# Reshaping a nanobody against a STAS/SEC14 domain protein

## The starting design

The starting design was a 119-residue nanobody, modelled against a largely loop-built surface of a STAS/SEC14 domain-containing protein from Alteromonadaceae. Every structure and binding outcome described here was computed rather than measured. Numbering is sequential along each chain.

Target: MLAMTRNFSNSSISYKDGIITSTLHGIFNESSAEEYKEQLFELVMGLNKKPFALLADISQVEGATPEAFDIVKRIINRLPEMGLVAKAYVYHGPVIRGIIFQRIPELKRLGYLFFTDIDEARLWLLQEYKRKFHPV

Starting nanobody: DVQLVESGGGLVQAGGSLRLSCAASGFTLSDYNMYWGRQAPGKGREWVSGIYGPGGSTAYAKSVKGRFTISRDNAKNTLYLQMNNLKPEDTALYYCARFSWDDGGDFYWGQGTQVTVSS

Co-folded model of the target and the binder:
């Protein structure tokens, strides 16, 4: 799988050289979070547990319902089982970060994976992934 | 302390077989995703195979699928890679590794064992 990009109502998912980039925006409810999960898992299942990295850009997310956060928790818990070996998050503003840590407490100890600049996050993630496995 | 010690590498003719071992200590091998990687001279480290968690499902890089088999013996706390029908392009330093998400995701790598396949 060389490269791909797919767009949905609240998200865009692309894959290149072992890195999945998710760009999320707007307000998420159960339906839109489930759509994102299904599309992400379809892509990841096609990798057949080959190691991959995830860049999740949530800088344009305006909010989410409790049900959407529950779906995001399921994503976070399942991706390691499917070959995820590195990740980074891009966010905007300390309020959004605080809400995420309140709703998904397991991310609190991973604060160093959260960036406010997408170019910094991408560079860091590329270097982190290459330190683990060279992307092909 | 965590240790991974690979062994079983060597020189073999194309078409031959080798079995690599990775003795683990300091942790329970079946609690973690375990991997084989390899690094040929002048290239980056390539994923070869993985065995995942307590369930023990396995996966392989396209270049080795059908020729290599990852397995483990939980009683001996040892990971294996059976390599059949070896090709010169399989020549590399082979590493086993433990992956853990406890610290945001990282590998602990062994020292490696050299596999050299002559034509």
């Amino acid at each position: 799988m060389l490269a791909m990009t797919r767009n949905f109502s609240n998200s865009s998912i692309s894959y290149k050289d072992g890195i999945i980039t998710s760009t999320l925006h707007g307000i998420f409810n159960e339906s839109s979070a489930e759509e994102y999960k299904e599309q992400l898992f379809e892509l990841v299942m096609g990798l057949n547990k080959k190691p991959f990295a995830l860049l999740a850009d949530i800088s344009q997310v305006e909010g989410a319902t409790p049900e959407a956060f529950d779906i995001v928790k399921r994503i976070i818990n399942r991706l390691p089982e499917m070959g995820l070996v590195a990740k980074a998050y891009v966010y905007h503003g300390p309020v959004i970060r605080g809400i995420i840590f309140q709703r998904i407490p397991e991310l609190k100890r991973l604060g160093y994976l959260f960036f406010t600049d997408i170019d910094e996050a991408r560079l860091w993630l590329l270097q982190e992934y290459k330190r683990k496995f060279h992307p092909v | 302390d965590v240790q991974l010690v690979e062994s079983g590498g060597g020189l073999v003719q194309a078409g031959g077989s080798l079995r690599l071992s990775c003795a683990a200590s300091g942790f329970t091998l079946s609690d973690y995703n375990m991997y084989w990687g390899r690094q040929a001279p002048g290239k980056g480290r390539e994923w070869v195979s993985g065995i995942y968690g307590p369930g023990g499902s396995t996966a392989y890089a396209k270049s080795v699928k059908g020729r290599f088999t990852i397995s483990r013996d939980n009683a001996k706390n040892t990971l294996y890679l059976q390599m059949n029908n070896l090709k010169p392009e399989d020549t590399a330093l082979y590493y086993c590794a433990r992956f853990s998400w406890d610290d945001g995701g990282d590998f602990y790598w062994g020292q490696g064992t050299q596999v050299t396949v002559s034509s």

CDR3 covered the target's Pro80, Leu84, Val85, Ala86 and Lys87 with Trp101, while its Phe99 and Phe107 also met Val85. Framework residues Trp47 and Trp109 rested against target Phe133. In CDR2, Tyr52 and Ser57 hydrogen-bonded to target Lys49, and in CDR1, Asn33 bonded to the backbone of target Pro80. This design served as the first lead.

## Round 1: W101V+D102Q+F107Y

The predicted effect was strongly negative, and the starting design stayed. No reliable pose emerged. Valine may have left too much of the target's Pro80 to Lys87 patch uncovered, while tyrosine added a hydroxyl to a ring that had lain against nonpolar target Val85 and Phe133.

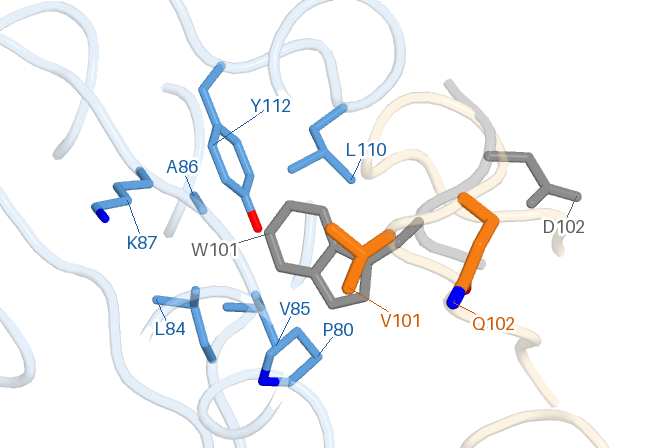
W101V and D102Q near target Pro80, Val85 and Tyr112, with old side chains gray, new ones orange and target residues blue. In every panel, a dashed line is a polar contact in that particular model; the discussion ignores those that don't recur across predictions.

## Round 2: F99L+W101V+D106N

These replacements had a negative predicted effect and were dropped. Binder Val101 gained contact with target Tyr112 and a backbone hydrogen bond to Gly111, but lacked tryptophan's reach to Ala86 and Lys87. Binder Leu99 met target Phe133 instead of Val85, which binder Phe107 also left, and D106N removed the salt bridge to target Arg131.

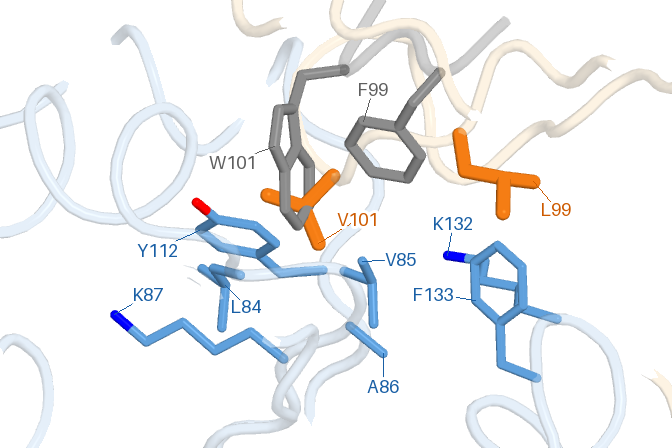
W101V and F99L with target Val85, Ala86, Lys87 and Phe133.

## Round 3: G53V+D102S+G105L

The predicted effect was positive, making this variant the current lead. Binder Leu105 kept glycine's backbone hydrogen bond to target Lys132 and added packing against Ala86 and Lys87, as binder Trp101 withdrew from Leu84, Val85 and Ala86. Binder Ser102 formed a backbone hydrogen bond to target Arg109, and binder Pro54 settled against target Glu81, which Val53 only grazed. Any of these gains could have contributed.

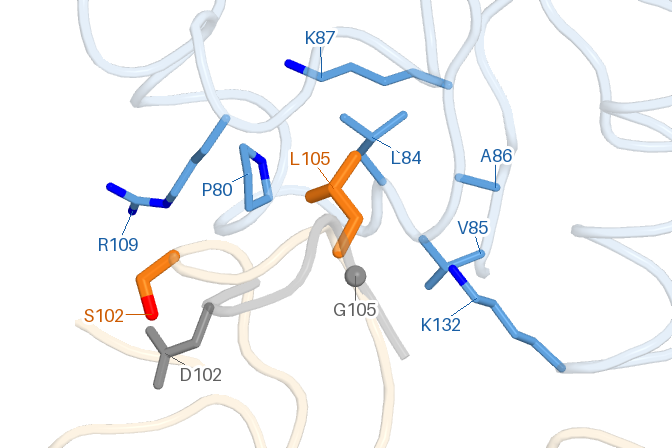
G105L and D102S with target Ala86, Lys87, Arg109 and Lys132.

## Round 4: V53G+F99H

This pair was strongly negative in its predicted effect, so the lead stood. The variant could not be placed with confidence. Histidine is more polar than the phenylalanine that had touched target Val85, a plausible mismatch, although restoring glycine may also have loosened CDR2.

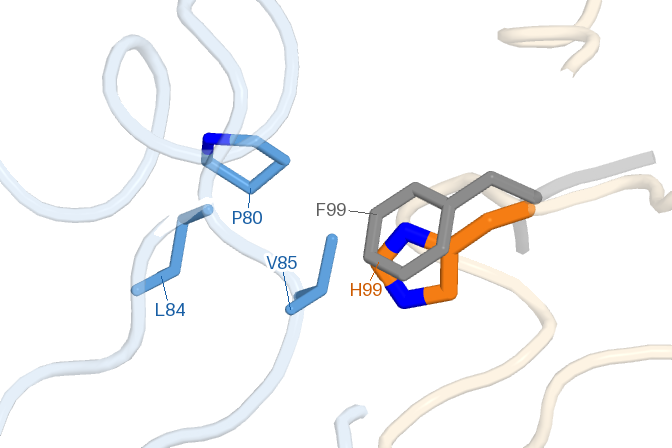
F99H beside target Pro80, Leu84 and Val85.

## Round 5: S102F+L105E

A negative predicted effect ruled this variant out. Binder Glu105 merely brushed target Tyr112, losing leucine's packing on Ala86 and Lys87 and its bond to Lys132. Binder Phe102 gained contact with target Pro80, but that apparently could not offset exchanging a nonpolar contact for a charge that is costly to bury.

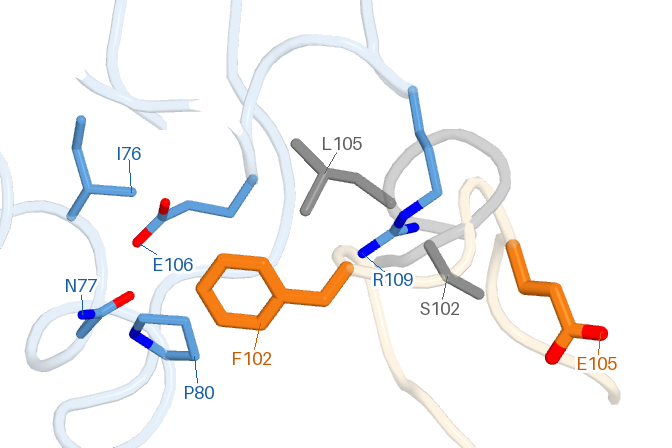
L105E and S102F near target Pro80 and Arg109, with the old binder laid onto the new pose.

## Round 6: N33Q+S102D+F107T

The predicted effect was strongly negative, and nothing was carried forward. Without a dependable pose, the reasons remained uncertain. The longer glutamine may have misplaced the hydrogen bond to target Pro80, and small, polar threonine probably could not fill phenylalanine's place against target Val85, Lys132 and Phe133.

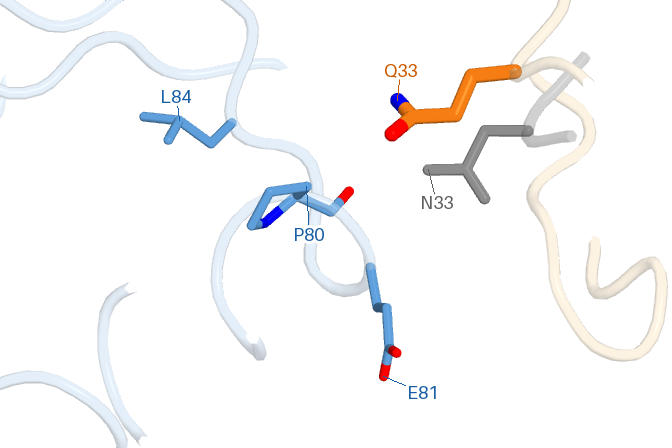
N33Q beside target Pro80, Glu81 and Leu84.

## Round 7: P54R+S57D+F107I

Here the predicted effect was strongly negative, leaving the lead in place. No trustworthy complex was obtained. The CDR2 replacements put charges where proline had packed against target Glu81 and serine had bonded to target Lys49. Both pairings looked complementary, but opposite charges still need suitable geometry, and the branched isoleucine in CDR3 could equally have been responsible.

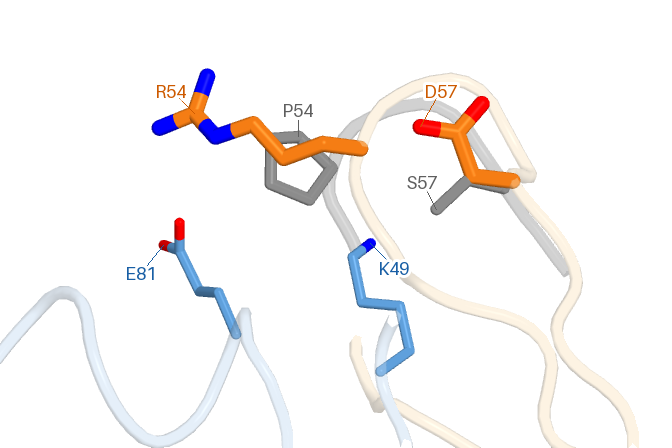
P54R and S57D near target Lys49 and Glu81, with the variant laid onto the earlier pose.

## Round 8: D106N+F107M

This pair had a positive predicted effect and entered the current lead. Binder Met107 preserved the packing on target Val85, Lys132 and Phe133 with a more flexible nonpolar chain. Binder Asn106 made no lasting contact, giving up the salt bridge to target Arg131 but also removing a negative charge near Glu128. Either a closer fit or less repulsion could explain the gain.

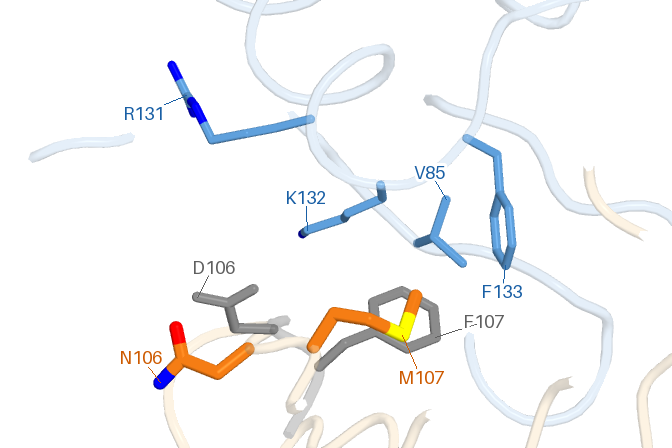
F107M and D106N with target Val85, Arg131, Lys132 and Phe133.

## Round 9: Y52F+W101V

The predicted effect was strongly negative, and the pair was discarded. The variant had no reliable pose. Phenylalanine lacked the hydroxyl that presumably bonded to the backbone of target Lys49, while valine shrank a side chain that, in the current lead, touched target Pro80, Leu84 and Lys87.

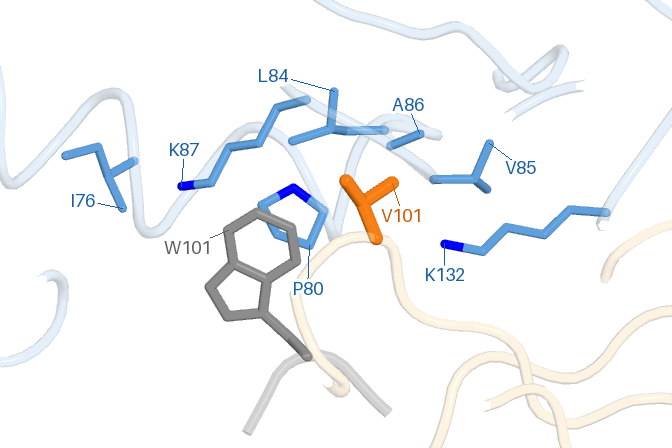
W101V near target Pro80, Leu84 and Lys87, with the variant laid onto the earlier pose.

## Round 10: M34N+Y52F+F99L

With a negative predicted effect, this set did not displace the lead. Binder Phe52 still lay against target Lys49 but lost the hydrogen bond to its backbone. Binder Leu99 only skimmed target Leu84 and Val85, although binder Leu105 spread onto both, and binder Gly104 lost its bond to target Tyr112. Binder position 34 made no stable contact before or after; it usually faces the nanobody core, where asparagine would fit poorly.

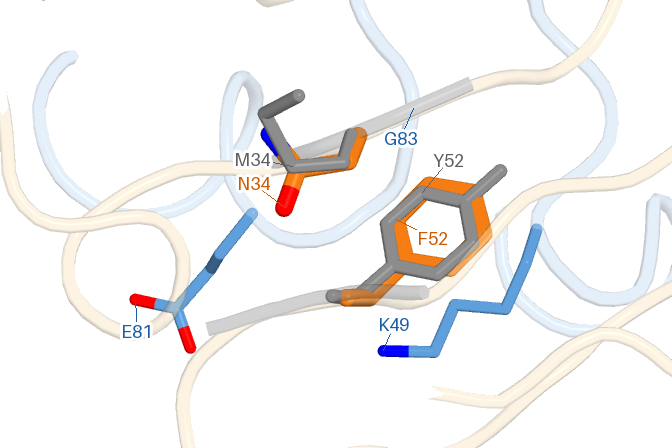
Y52F and M34N with target Lys49, Glu81 and Gly83.

## Round 11: Y35F+Y52D+S57A

The predicted effect proved strongly negative, and the lead was retained. No pose was secure enough to interpret. Aspartate removed the ring that had rested on target Lys49, and alanine removed a hydroxyl partner of that lysine, probably weakening the CDR2 contact. Y35F was chemically milder, keeping the ring that had met target Phe133.

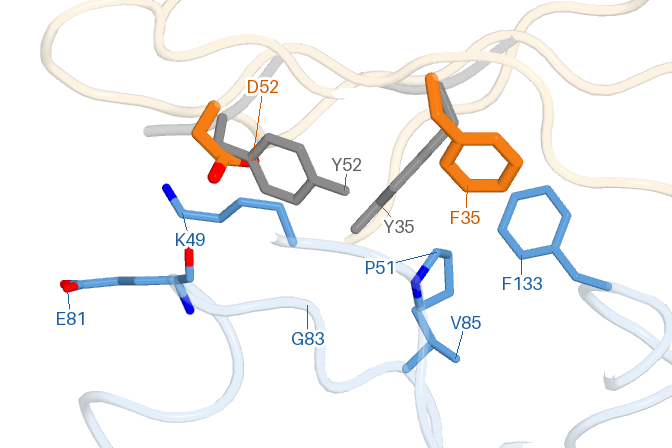
Y52D and Y35F near target Lys49 and Phe133, with the variant laid onto the earlier pose.

## Round 12: F99Y+S102V+L105N

These replacements were set aside after a strongly negative predicted effect. The binder's placement became uncertain. Tyrosine and asparagine brought polar groups to positions that had packed against target Leu84 through Lys87, where they may have lacked hydrogen-bond partners.

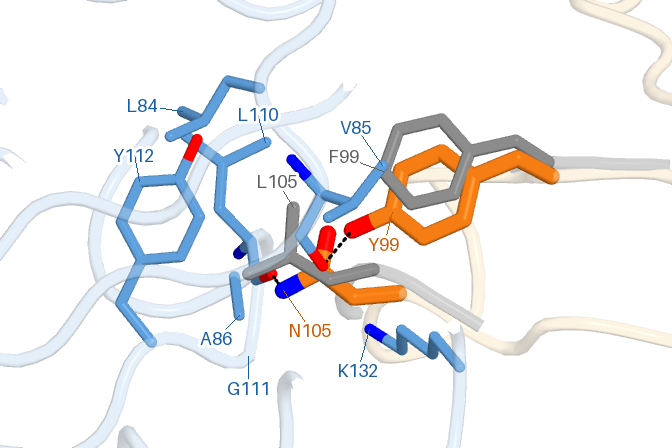
L105N and F99Y with target Leu84, Val85, Ala86 and Lys132.

## Round 13: P54V+F99L+W101V

The predicted effect was positive, and the variant became the current lead. Binder Val53 and Val54 both made backbone hydrogen bonds to target Glu81, and binder Tyr52 gained packing there. Replacing proline frees a backbone NH, which plausibly allowed this arrangement.

In CDR3, Val101 packed only against target Pro80, Leu99 made glancing contacts and Gly104 lost its bond to target Tyr112, but Leu105 extended onto target Leu84. F99L and W101V had both appeared in losing variants, so they may have been tolerated here rather than helpful.

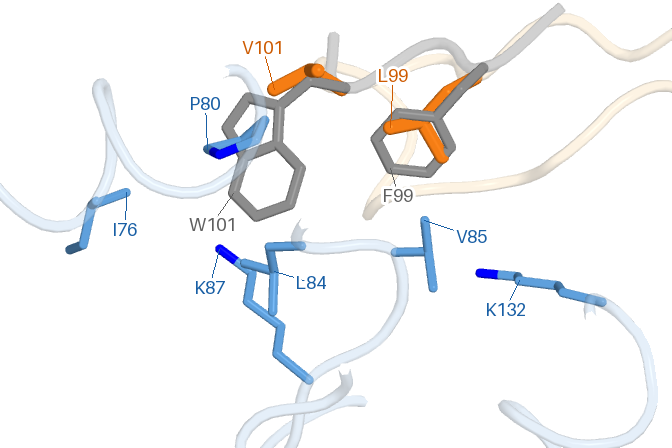
W101V and F99L with target Pro80, Leu84, Val85 and Lys87.

## Round 14: V54P+L105G+N106D

Restoring these starting residues had a strongly negative predicted effect, and the lead held. With proline back, binder positions 53 and 54 lost their hydrogen bonds to target Glu81. Binder Gly105 kept its backbone bond to target Lys132 but none of leucine's packing on Pro80 and Leu84 through Lys87. Binder Asp106 did not recover its salt bridge.

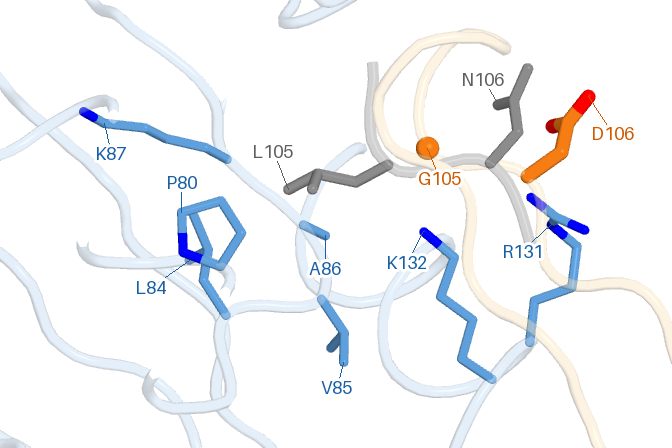
L105G and N106D with target Pro80, Val85, Arg131 and Lys132.

## Round 15: V101L+L105G

The predicted effect was strongly negative, so neither replacement was kept. Binder Gly105 again retained only its backbone bond, while binder Met107 lost target Val85 and binder Ser102 lost its bond to target Arg109. Binder Leu101 added contact with target Tyr112. Since CDR2 was unedited this time, the missing side chain at 105 was the likeliest cause.

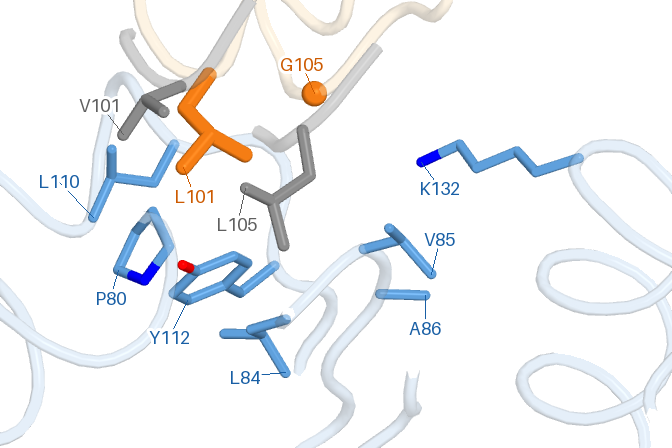
L105G and V101L with target Pro80, Leu84, Val85 and Tyr112.

## Round 16: S57N+L99I+G104R

This combination gave a strongly negative predicted effect and was not adopted. It yielded no convincing pose. Arginine may have crowded the spot where glycine had lightly touched target Leu110 and Tyr112, and asparagine may have disturbed the bond to target Lys49, but neither effect could be separated from L99I.

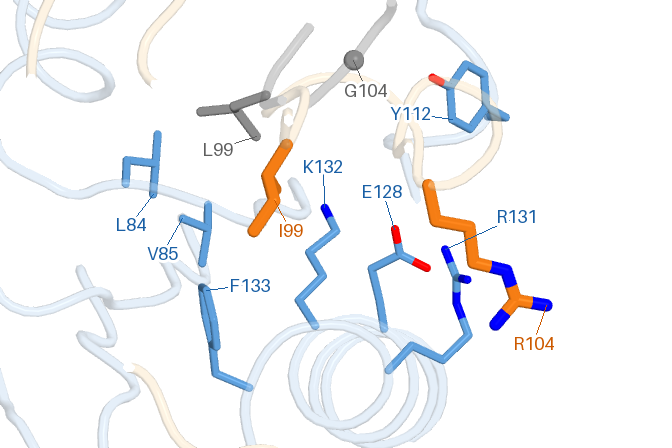
G104R and L99I near target Val85, Tyr112 and Lys132, with the variant laid onto the earlier pose.

## The final design

The best design came from round 13 and was predicted to be far better than the start. It carried G53V+P54V+F99L+W101V+D102S+G105L+D106N+F107M, and its interface was modelled with confidence.

Final nanobody: DVQLVESGGGLVQAGGSLRLSCAASGFTLSDYNMYWGRQAPGKGREWVSGIYVVGGSTAYAKSVKGRFTISRDNAKNTLYLQMNNLKPEDTALYYCARLSVSDGLNMYWGQGTQVTVSS

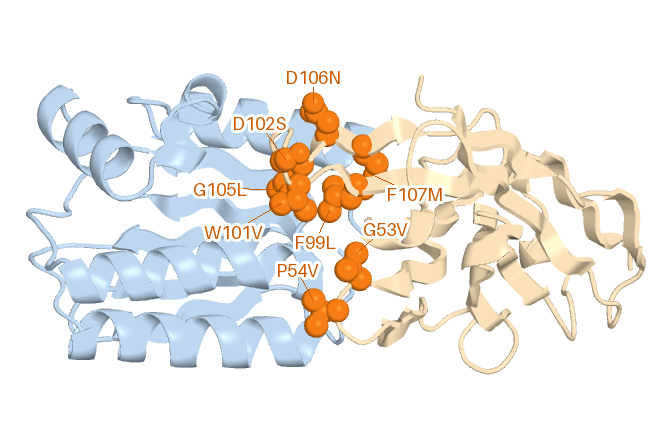
The final complex, with the target pale blue, the binder pale orange and side chains that differ from the start shown as orange spheres.

## What this target wants from a binder

Because replacements always came in groups, preferences at single positions remain inferences. The predictions favored nonpolar coverage of target Pro80 and Leu84 through Lys87, supplied chiefly by leucine at binder position 105. With that leucine and Val54 present, smaller residues sufficed at 99 and 101. At binder position 107, methionine or phenylalanine suited target Val85, Lys132 and Phe133, with binder Tyr35, Trp47 and Trp109 also gathered around Phe133.

In CDR2, the predictions favored Tyr52 and Ser57 for hydrogen bonding to target Lys49, and valines at 53 and 54 with their backbones available to target Glu81. Backbone bonds from CDR3 to target Arg109, Tyr112 and Lys132 supported the other side of the interface.

The predictions disfavored variants with glycine, asparagine or glutamate at binder position 105, with histidine, tyrosine or isoleucine at 99, or with tyrosine, threonine or isoleucine at 107, along with every variant that replaced Tyr52 or Ser57.